Nanobody substitutions on the helical surface of histone H1

The nanobody covers a helical face of histone H1 from Cyanidiaceae, together with the short loop at the target's N-terminus. This surface is mostly charged, with acidic and basic side chains close together, and small hydrophobic patches lie between them. H1 is best known as the linker histone that helps compact chromatin. All structures and outcomes given here are computed; none is measured.

Both chains are numbered sequentially from the first residue shown.

Target, histone H1: MVGNNTEAGMAKFLELKAAFEDVYEDTTKFFEKGNKAAAVRARKKLLRLREIAQEMRVLIQQTKAQLEQEHKTARTSGGGGGLGADNQVSMGE

Starting nanobody: QVQLVESGGGLVQAGGSLRLSCTASGYPVSRMTMAWYRQAPGKERELVAAIFKSGITEYADSVKGRFTISRDNTKNTVSLQMDSLKPEDTAVYYCNALVYNPRTGRFDSFWGQGTQVTVSS

Predicted structure:
């Protein structure tokens, strides 16, 4: 059985998008309207966005390794294993 | 601190409709990223739909065109209208909220306890 990496990956991706939306708001307030407090908030949120992106890179690598192991196991176990058909599960891909 | 309560689940025939609701307390839904996840027996929990603070919505490909997420800031609720239901939609549906925590700089994640949706053939 594939672990919970699909849920974890999609949940982390949701967090990334939420963080980007927050950054977009403050970046827009600063560059378009000169709101100086928004600059402080935007810089802090950009730093967190970088951290979330790195966490996402780690999750992708871990999931790739897990899928490679499961593909190997499915072949050694016979005909019916592995991830199913071309079921692409994604939010808005 | 944030509490989420789902309602509106039940038994429905294929092709029918249900409307799920998630009522939040302790924080305004307008300031959260809200999502619906579902978990069918023996399967991993999957993201179904999300609504961001801006009001932008996103959907899993498997439900796109059939499900609609919406938000009511006055009632502090997020809803999932589910139309053209299929047996494959049978699952426990969970409401999720992401709330930015300025103390830690991270999002805190809150979950409801789930509501059962069963779609019969």
């Amino acid at each position: 059985m594939v672990g919970n990496n699909t849920e974890a990956g999609m949940a982390k991706f949701l967090e990334l998008k939420a963080a980007f939306e927050d950054v977009y708001e403050d970046t827009t307030k600063f560059f378009e309207k000169g709101n100086k407090a928004a600059a402080v908030r935007a810089r802090k949120k950009l730093l967190r966005l970088r951290e979330i992106a790195q966490e996402m890179r780690v999750l992708i690598q871990q999931t790739k390794a897990q899928l490679e192991q499961e593909h190997k196991t499915a072949r050694t176990s016979g005909g019916g294993g592995g991830l199913g058909a071309d079921n692409q599960v994604s939010m808005g891909e | 601190q944030v509490q989420l309560v789902e309602s509106g689940g039940g038994l429905v025939q294929a092709g029918g409709s249900l409307r799920l609701s998630c009522t939040a307390s302790g924080y305004p839904v307008s300031r959260m990223t809200m999502a619906w996840y579902r978990q069918a027996p023996g399967k991993e929990r999957e993201l179904v739909a999300a609504i961001f603070k801006s009001g932008i919505t996103e959907y899993a490909d498997s439900v796109k065109g059939r499900f609609t997420i919406s938000r009511d800031n006055t009632k502090n609720t997020v809803s999932l209208q589910m139309d053209s239901l299929k047996p494959e939609d049978t699952a426990v549906y969970y409401c999720n909220a992401l709330v930015y925590n300025p103390r830690t700089g991270r999002f805190d994640s809150f979950w409801g306890q789930g509501t059962q949706v069963t779609v019969s053939s």

In the starting model, binder framework residues E44 and R45 meet target residues N4, T6 and E7, while L47 packs against M10 and L14. In CDR2, F52 lies over L14, K17, A18 and E21, K53 pairs with D22, and E58 pairs with K17. In CDR3, L98 touches L14, Y100 touches K45, F107 covers E15, A18 and A19, and R106 forms a salt bridge with E55. Each candidate below is compared with the parent, the best design so far.

The first candidate carries L98F in CDR3, where L98 packs on target L14. Predicted affinity is much lower, and the parent stays. F98 reaches both L14 and E15, but framework E44 loses part of its hold on N4, T6 and E7. The bulkier ring may fit poorly here, though the contacts do not prove it.

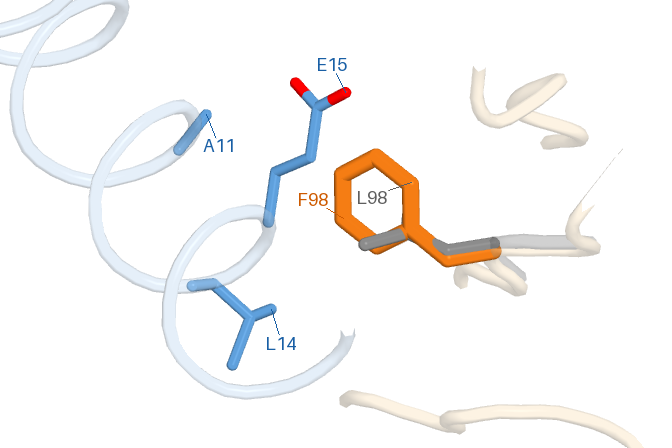
Binder L98F in close-up, with the old side chain gray, the new one orange and target residues A11, L14 and E15 blue. Throughout, dashed lines are the polar contacts of just the one model drawn; the description keeps to bonds found in a majority of the models.

The next candidate joins E58I in CDR2 to G105I in CDR3. E58 packs on K17 and forms a salt bridge with it; G105 only grazes R48. Predicted affinity decreases sharply, so neither substitution is kept. The model gives no reliable placement for the variant, so new contacts cannot be described. Isoleucine cannot pair with K17's charge, which may contribute, but the two effects are not separated.

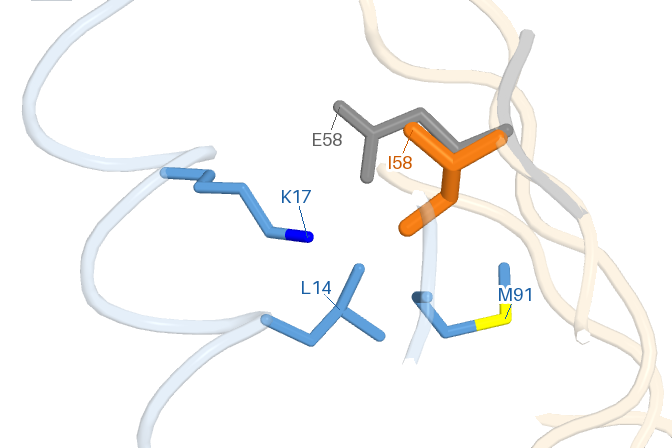
Binder E58I laid onto the earlier design's pose, with target residues L14, K17 and M91.

A50V/E58L/Y100F changes two CDR2 positions and one in CDR3. A50 lies at the edge of L14, E58 pairs with K17, and Y100 packs on K45. Again predicted affinity is much lower and the parent is unchanged. No dependable pose emerges. Leucine, too, lacks the charge to answer K17, a plausible part of the loss, but the share of each substitution is unknown.

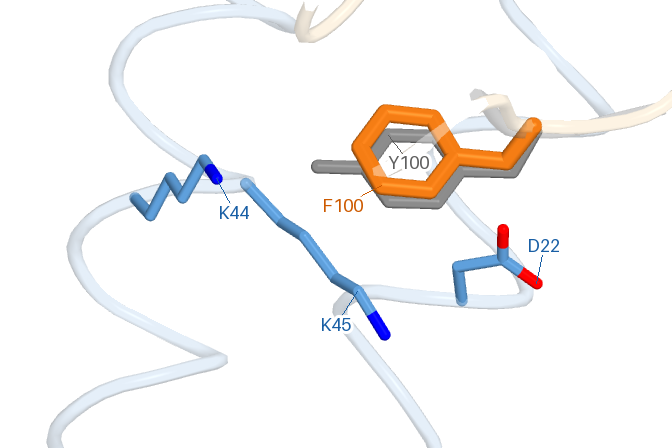
Binder Y100F laid onto the earlier design's pose, with target residues D22, K44 and K45.

I56D is a single substitution in CDR2, at a residue that makes only slight contact with E21. Predicted affinity increases, and I56D is carried forward into a new parent. D56 forms a salt bridge with K17, although it also sits near the like charge of E21. A50 now packs on L14, and G105 gains a backbone H-bond to R48, while T33 loses its packing on L14 and A18. The new charge pairing with K17 probably outweighs the nearby repulsion.

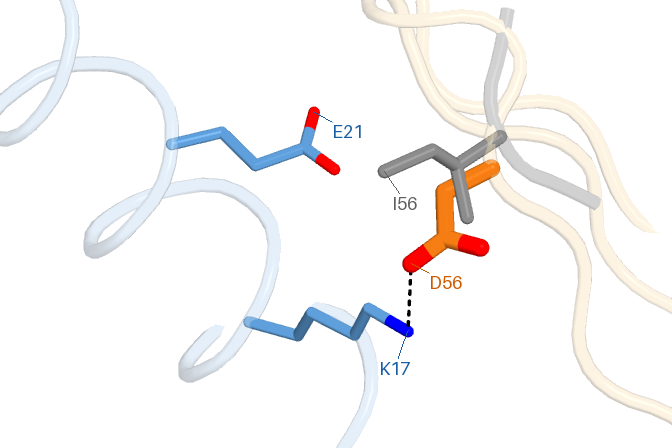
Binder I56D in close-up, with target residues K17 and E21.

K53R/G105N follows, one substitution in CDR2 and one in CDR3. K53 forms a salt bridge with D22, and G105 makes its backbone H-bond to R48. The pair raises predicted affinity, and both substitutions enter the parent. R53 forms salt bridges with D22 and E25, while N105 packs on K44 and its side chain H-bonds to that residue's backbone. A second acidic partner for R53 and a polar side chain at 105 could each help; the gain cannot be divided between them.

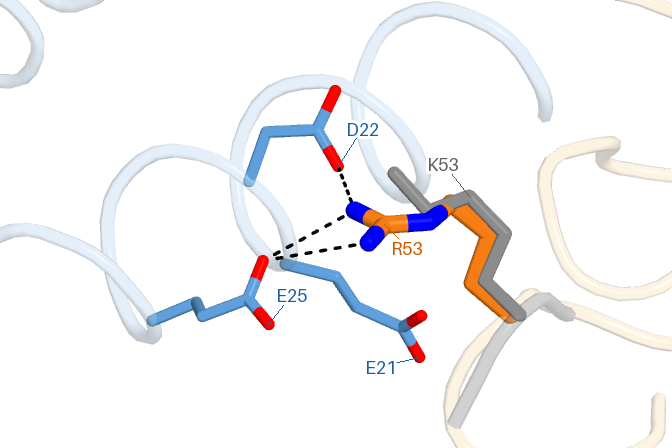
Binder K53R in close-up, with target residues E21, D22 and E25.

T104D tests a CDR3 residue with no steady contact to the target. Predicted affinity is essentially unchanged, and the parent keeps T104. D104 finds no steady partner either, though neighboring N105 now packs on R48. A side chain that stays clear of the target would be expected to matter little.

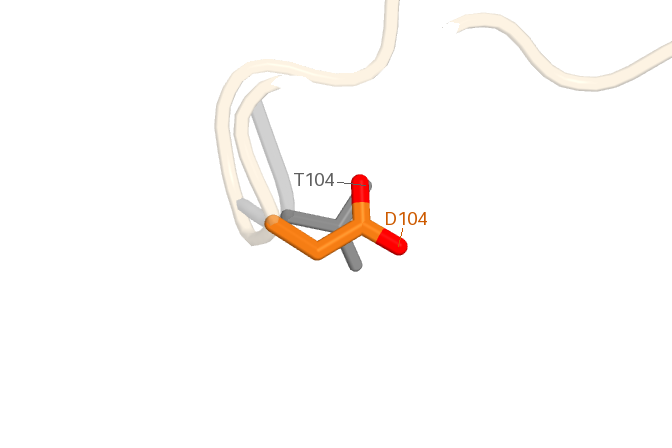
Binder T104D in close-up, with no target residue near enough to be drawn.

F52I/R53T alters two neighbors in CDR2. F52 packs on L14, K17, A18 and E21; R53 holds D22 and E25 through salt bridges. Predicted affinity falls steeply, leaving the parent in place. The variant has no trustworthy pose. Isoleucine is not aromatic and threonine is uncharged, so both the ring and the acid-pairing group are gone, and either loss might be responsible.

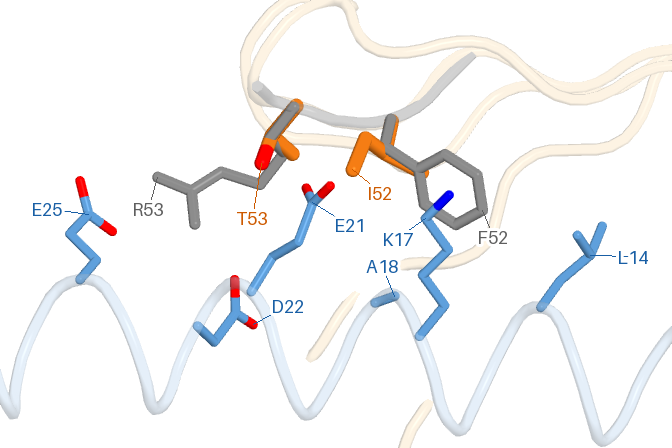
Binder F52I and R53T laid onto the earlier design's pose, with target residues L14, K17, A18, E21, D22 and E25.

V99G removes a side chain in CDR3 that has no steady target contact. Predicted affinity shows no real change, and V99 is retained. G99 also makes no steady contact, which fits the neutral result.

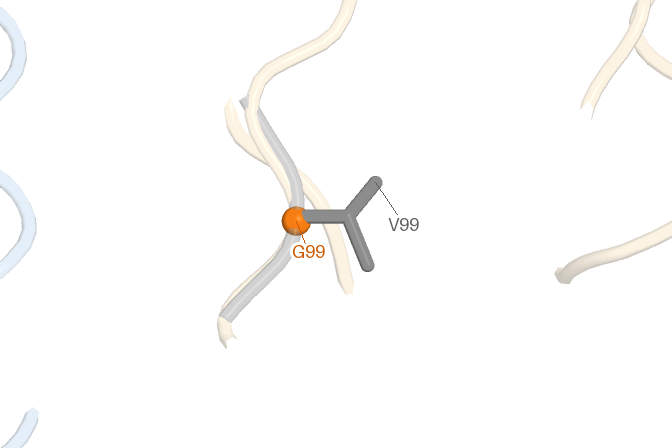
Binder V99G in close-up, with no target residue near enough to be drawn.

F52L/N105G/R106Y spans CDR2 and CDR3. F52 has the four-residue footprint already described, N105 engages K44, and R106 packs on R48 despite the like charge. Predicted affinity is lower, and the parent stands. L52 keeps K17, A18 and E21 but gives up L14; G105 only brushes K44 and R48; Y106 still packs on R48. D56 also loses its salt bridge with K17. The smaller contacts at 52 and 105 may both cost affinity, and no single substitution can be blamed.

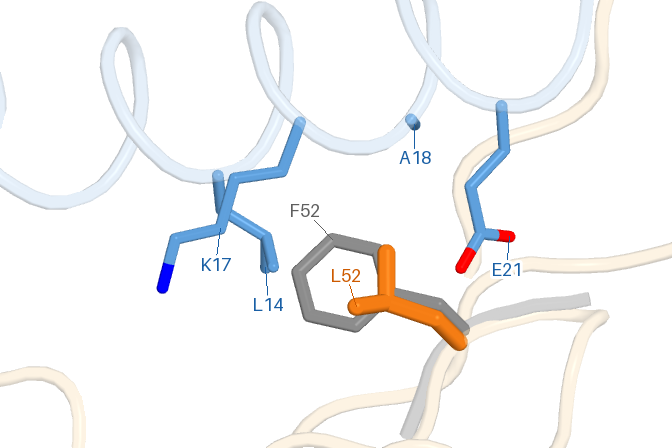
Binder F52L in close-up, with target residues L14, K17, A18 and E21.

F107Y/D108A/S109H rebuilds the end of CDR3. F107 packs on E15, A18 and A19, while D108 and S109 have no steady target contact. Predicted affinity is higher, and all three substitutions are carried forward. Y107 keeps those neighbors, adds packing on R48 and I52, and H-bonds to D22. H109 packs on A11 and H-bonds to E15; A108 remains without contact. The added polar groups at 107 and 109 plausibly suit the acidic residues nearby, though their separate contributions are unknown.

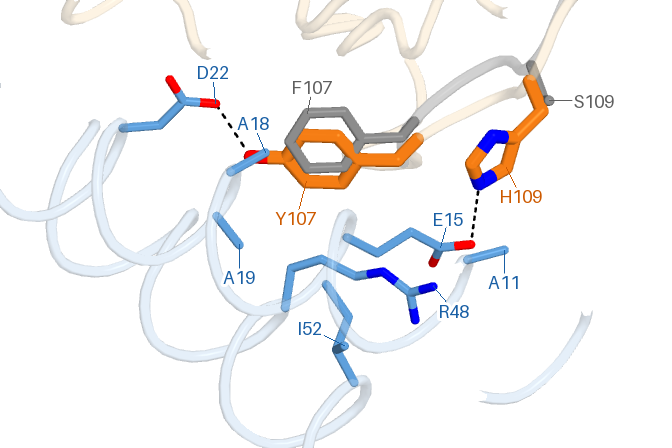
Binder F107Y and S109H in close-up, with target residues A11, E15, A18, A19, D22, R48 and I52.

F52L/R53K/D56K returns to CDR2, where F52 packs broadly, R53 pairs with D22 and E25, and D56 pairs with K17. Predicted affinity decreases, so the parent is kept. L52 touches only A18 and E21. K53 preserves both salt bridges and adds a backbone H-bond to E21, but K56 merely skims E21. Loss of the opposite charge facing K17 is a likely factor, alongside the reduced packing at 52.

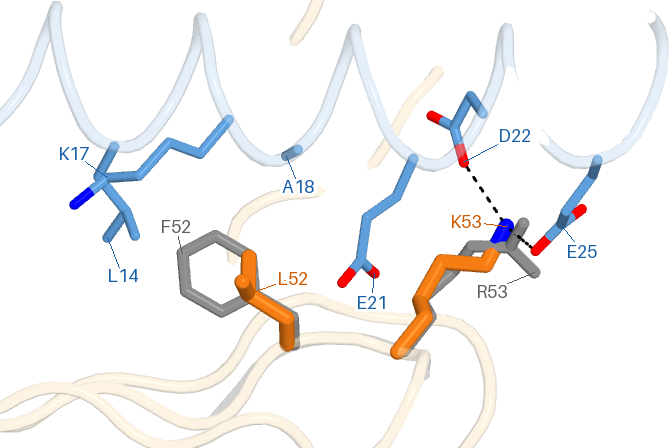
Binder F52L and R53K in close-up, with target residues L14, K17, A18, E21, D22 and E25.

R53D/S54R/D56S rearranges the charges in the same loop. R53 pairs with D22 and E25, S54 H-bonds to E21, and D56 pairs with K17. The outcome is lower predicted affinity, with no change of parent. D53 faces the like charge of E21; R54 packs on E21 and forms a salt bridge with E25; S56 H-bonds to E21. R54 recovers one acidic partner, but probably not enough to offset the lost pairings at 53 and 56.

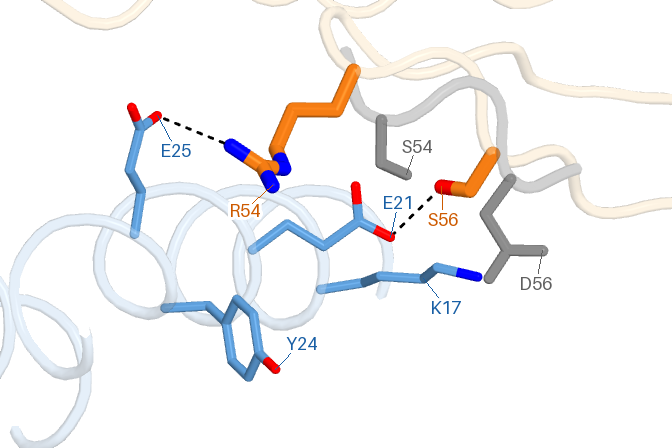
Binder S54R and D56S in close-up, with target residues K17, E21, Y24 and E25.

T33V/F52T combines a CDR1 residue that lightly touches A18 with the broadly packed F52. Predicted affinity drops by a large margin, and both original residues remain. V33 packs on A11 and K12, whereas T52 packs only on E15. H109 also loses its H-bond to E15. Threonine is too small to replace the phenylalanine ring, a likely contributor, although V33 is not tested separately.

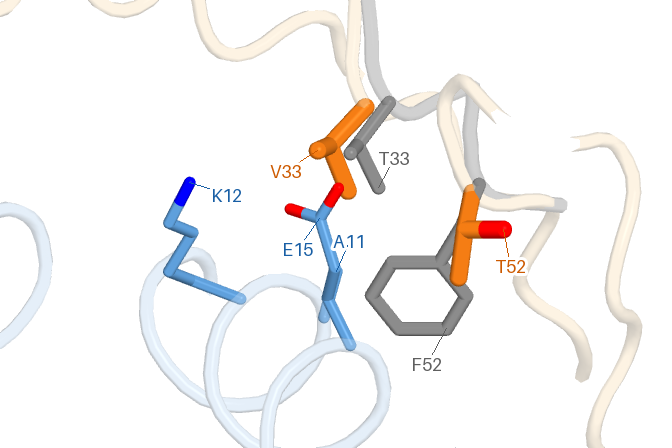
Binder T33V and F52T, with the old binder laid onto the new pose and target residues A11, K12 and E15.

Y107K changes only the CDR3 tyrosine that packs on E15, A18, A19, R48 and I52 and H-bonds to D22. Predicted affinity is far lower, and Y107 stays. The whole pose shifts: K107 forms a salt bridge with E15 but lies near the like charge of K12, and E44 loses contacts with N5 and T6. One salt bridge apparently does not compensate for the lost aromatic packing.

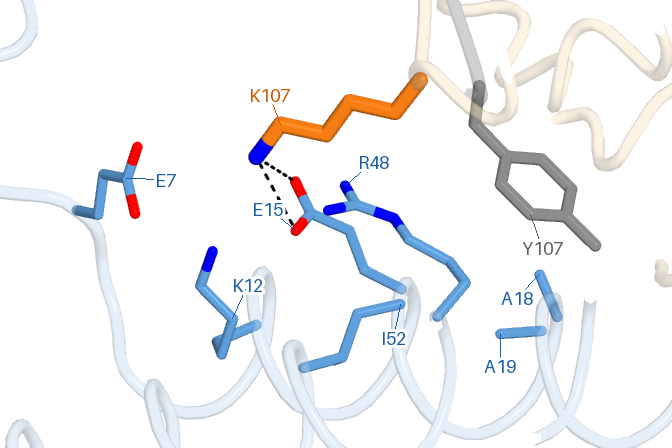
Binder Y107K in close-up, with target residues E7, K12, E15, A18, A19, R48 and I52.

E58D/P102E/Y107M touches CDR2 once and CDR3 twice. E58 packs on F13 and pairs with K17, P102 makes a backbone H-bond to K44, and Y107 has the broad footprint just described. Predicted affinity is lower than the parent's, and nothing is carried forward. D58 keeps the salt bridge but not the F13 packing, and E102 keeps the backbone H-bond. M107 holds E15, A18 and A19 but loses R48, I52 and the H-bond to D22. Methionine cannot make that H-bond through a hydroxyl, a possible part of the decrease.

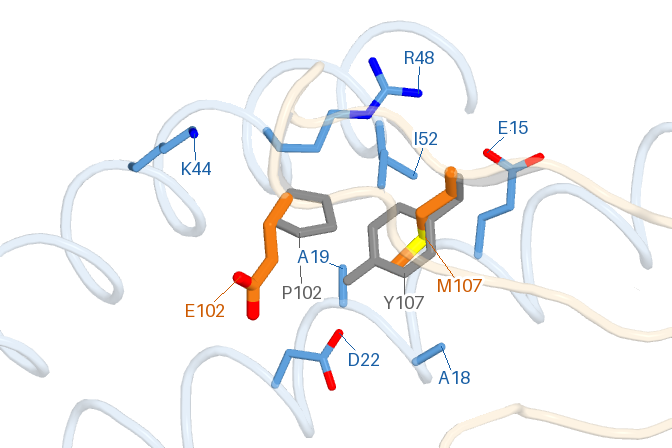
Binder P102E and Y107M in close-up, with target residues E15, A18, A19, D22, K44, R48 and I52.

S54H/P102R/Y107L replaces the CDR2 serine that H-bonds to E21, the CDR3 proline whose backbone H-bonds to K44, and Y107 again. Predicted affinity decreases greatly, and the parent persists. H54 packs on E21, R102 scarcely meets K44, and L107 packs only on E15. R106 gains a salt bridge with E55. Leucine's lack of both ring and hydroxyl fits the shrunken contact at 107, but the other substitutions may also contribute.

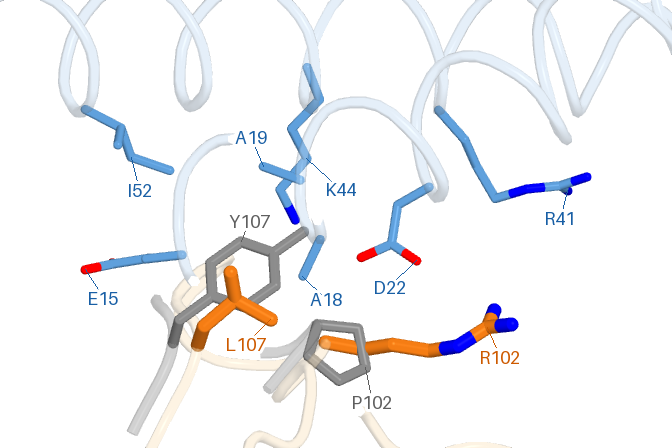
Binder P102R and Y107L in close-up, with target residues E15, A18, A19, D22, R41, K44 and I52.

F52Y/N105Y puts tyrosine at two sites: F52, packed on L14, K17, A18 and E21, and N105, which packs on K44 and R48 and H-bonds to the K44 backbone. Predicted affinity is much lower; the parent is retained. Y52 keeps only L14 and K17, and Y105 packs on K44 without the H-bond. The added hydroxyl at 52 may suit this patch less well, but the loss at 105 is an equally open explanation.

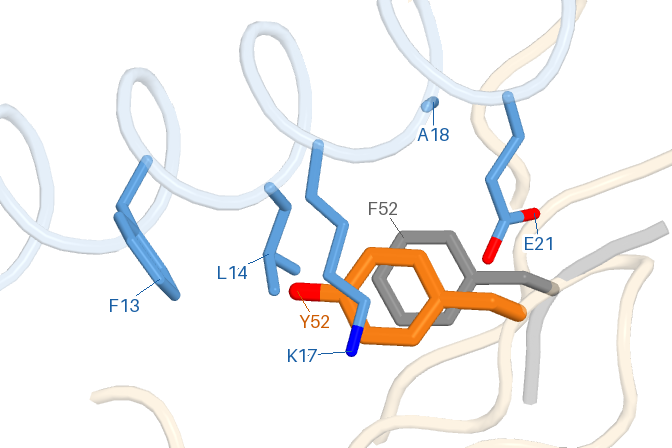
Binder F52Y in close-up, with target residues F13, L14, K17, A18 and E21.

A50P/F52Y/R106L combines two CDR2 substitutions with one in CDR3. A50 packs on L14, F52 has its usual four partners, and R106 packs on R48. Predicted affinity falls far below the parent's, which again stays. With no reliable pose, the contacts cannot explain the result. Proline's rigidity could disturb the loop, but that remains a guess among three changes.

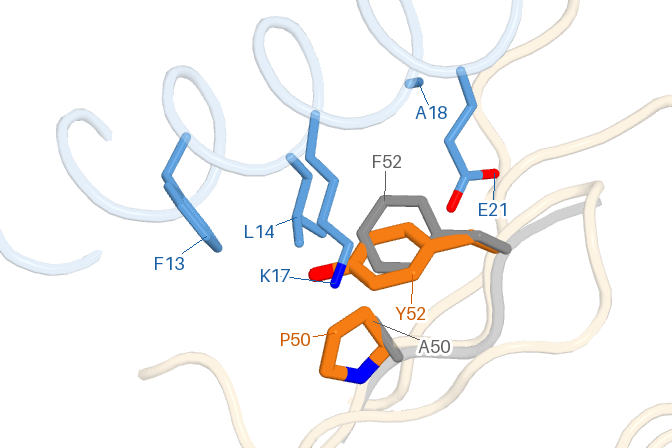
Binder A50P and F52Y laid onto the earlier design's pose, with target residues F13, L14, K17, A18 and E21.

The best design overall is therefore the parent carrying K53R, I56D, G105N, F107Y, D108A and S109H. Its predicted affinity is much higher than that of the starting nanobody.

Final nanobody: QVQLVESGGGLVQAGGSLRLSCTASGYPVSRMTMAWYRQAPGKERELVAAIFRSGDTEYADSVKGRFTISRDNTKNTVSLQMDSLKPEDTAVYYCNALVYNPRTNRYAHFWGQGTQVTVSS

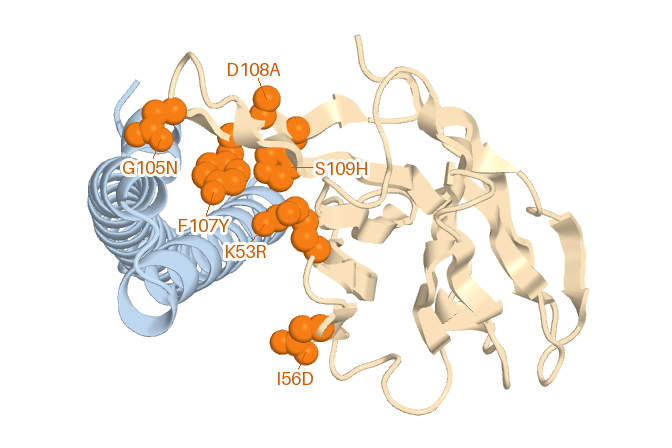
The whole final complex, with the target pale blue, the binder pale orange and the side chains that differ from the start shown as orange spheres.

The predictions favor a binder that matches this target's alternating charges while keeping aromatic packing between them. At 56, an acidic residue facing K17 is supported by a single substitution; lysine and serine appear only in weaker combinations. At 58, an acid also suits K17, and the hydrophobic replacements occur in much weaker candidates, though never alone. Position 53 favors a basic residue near D22 and E25, with arginine in the best design and lysine able to make the same pairings.

Phenylalanine at 52 is the safest choice over L14, K17, A18 and E21: isoleucine, leucine, threonine and tyrosine all accompany losses, but always with other changes. At 107, tyrosine combines packing with an H-bond to D22; lysine is clearly unfavorable alone, while methionine and leucine fare poorly in combinations. Leucine is preferred to phenylalanine at 98. Asparagine at 105 and histidine at 109 offer useful polar contacts to K44 and E15, but their individual value is unresolved. Framework residues E44, R45 and L47 anchor the N-terminal side in the model and are best preserved, although no substitution tests them. Positions 99 and 104 tolerate the changes tried and offer little leverage. The main things to avoid are losing charge opposite K17, placing acid at 53 beside E21, and trading the broad aromatic contacts at 52 or 107 for smaller ones.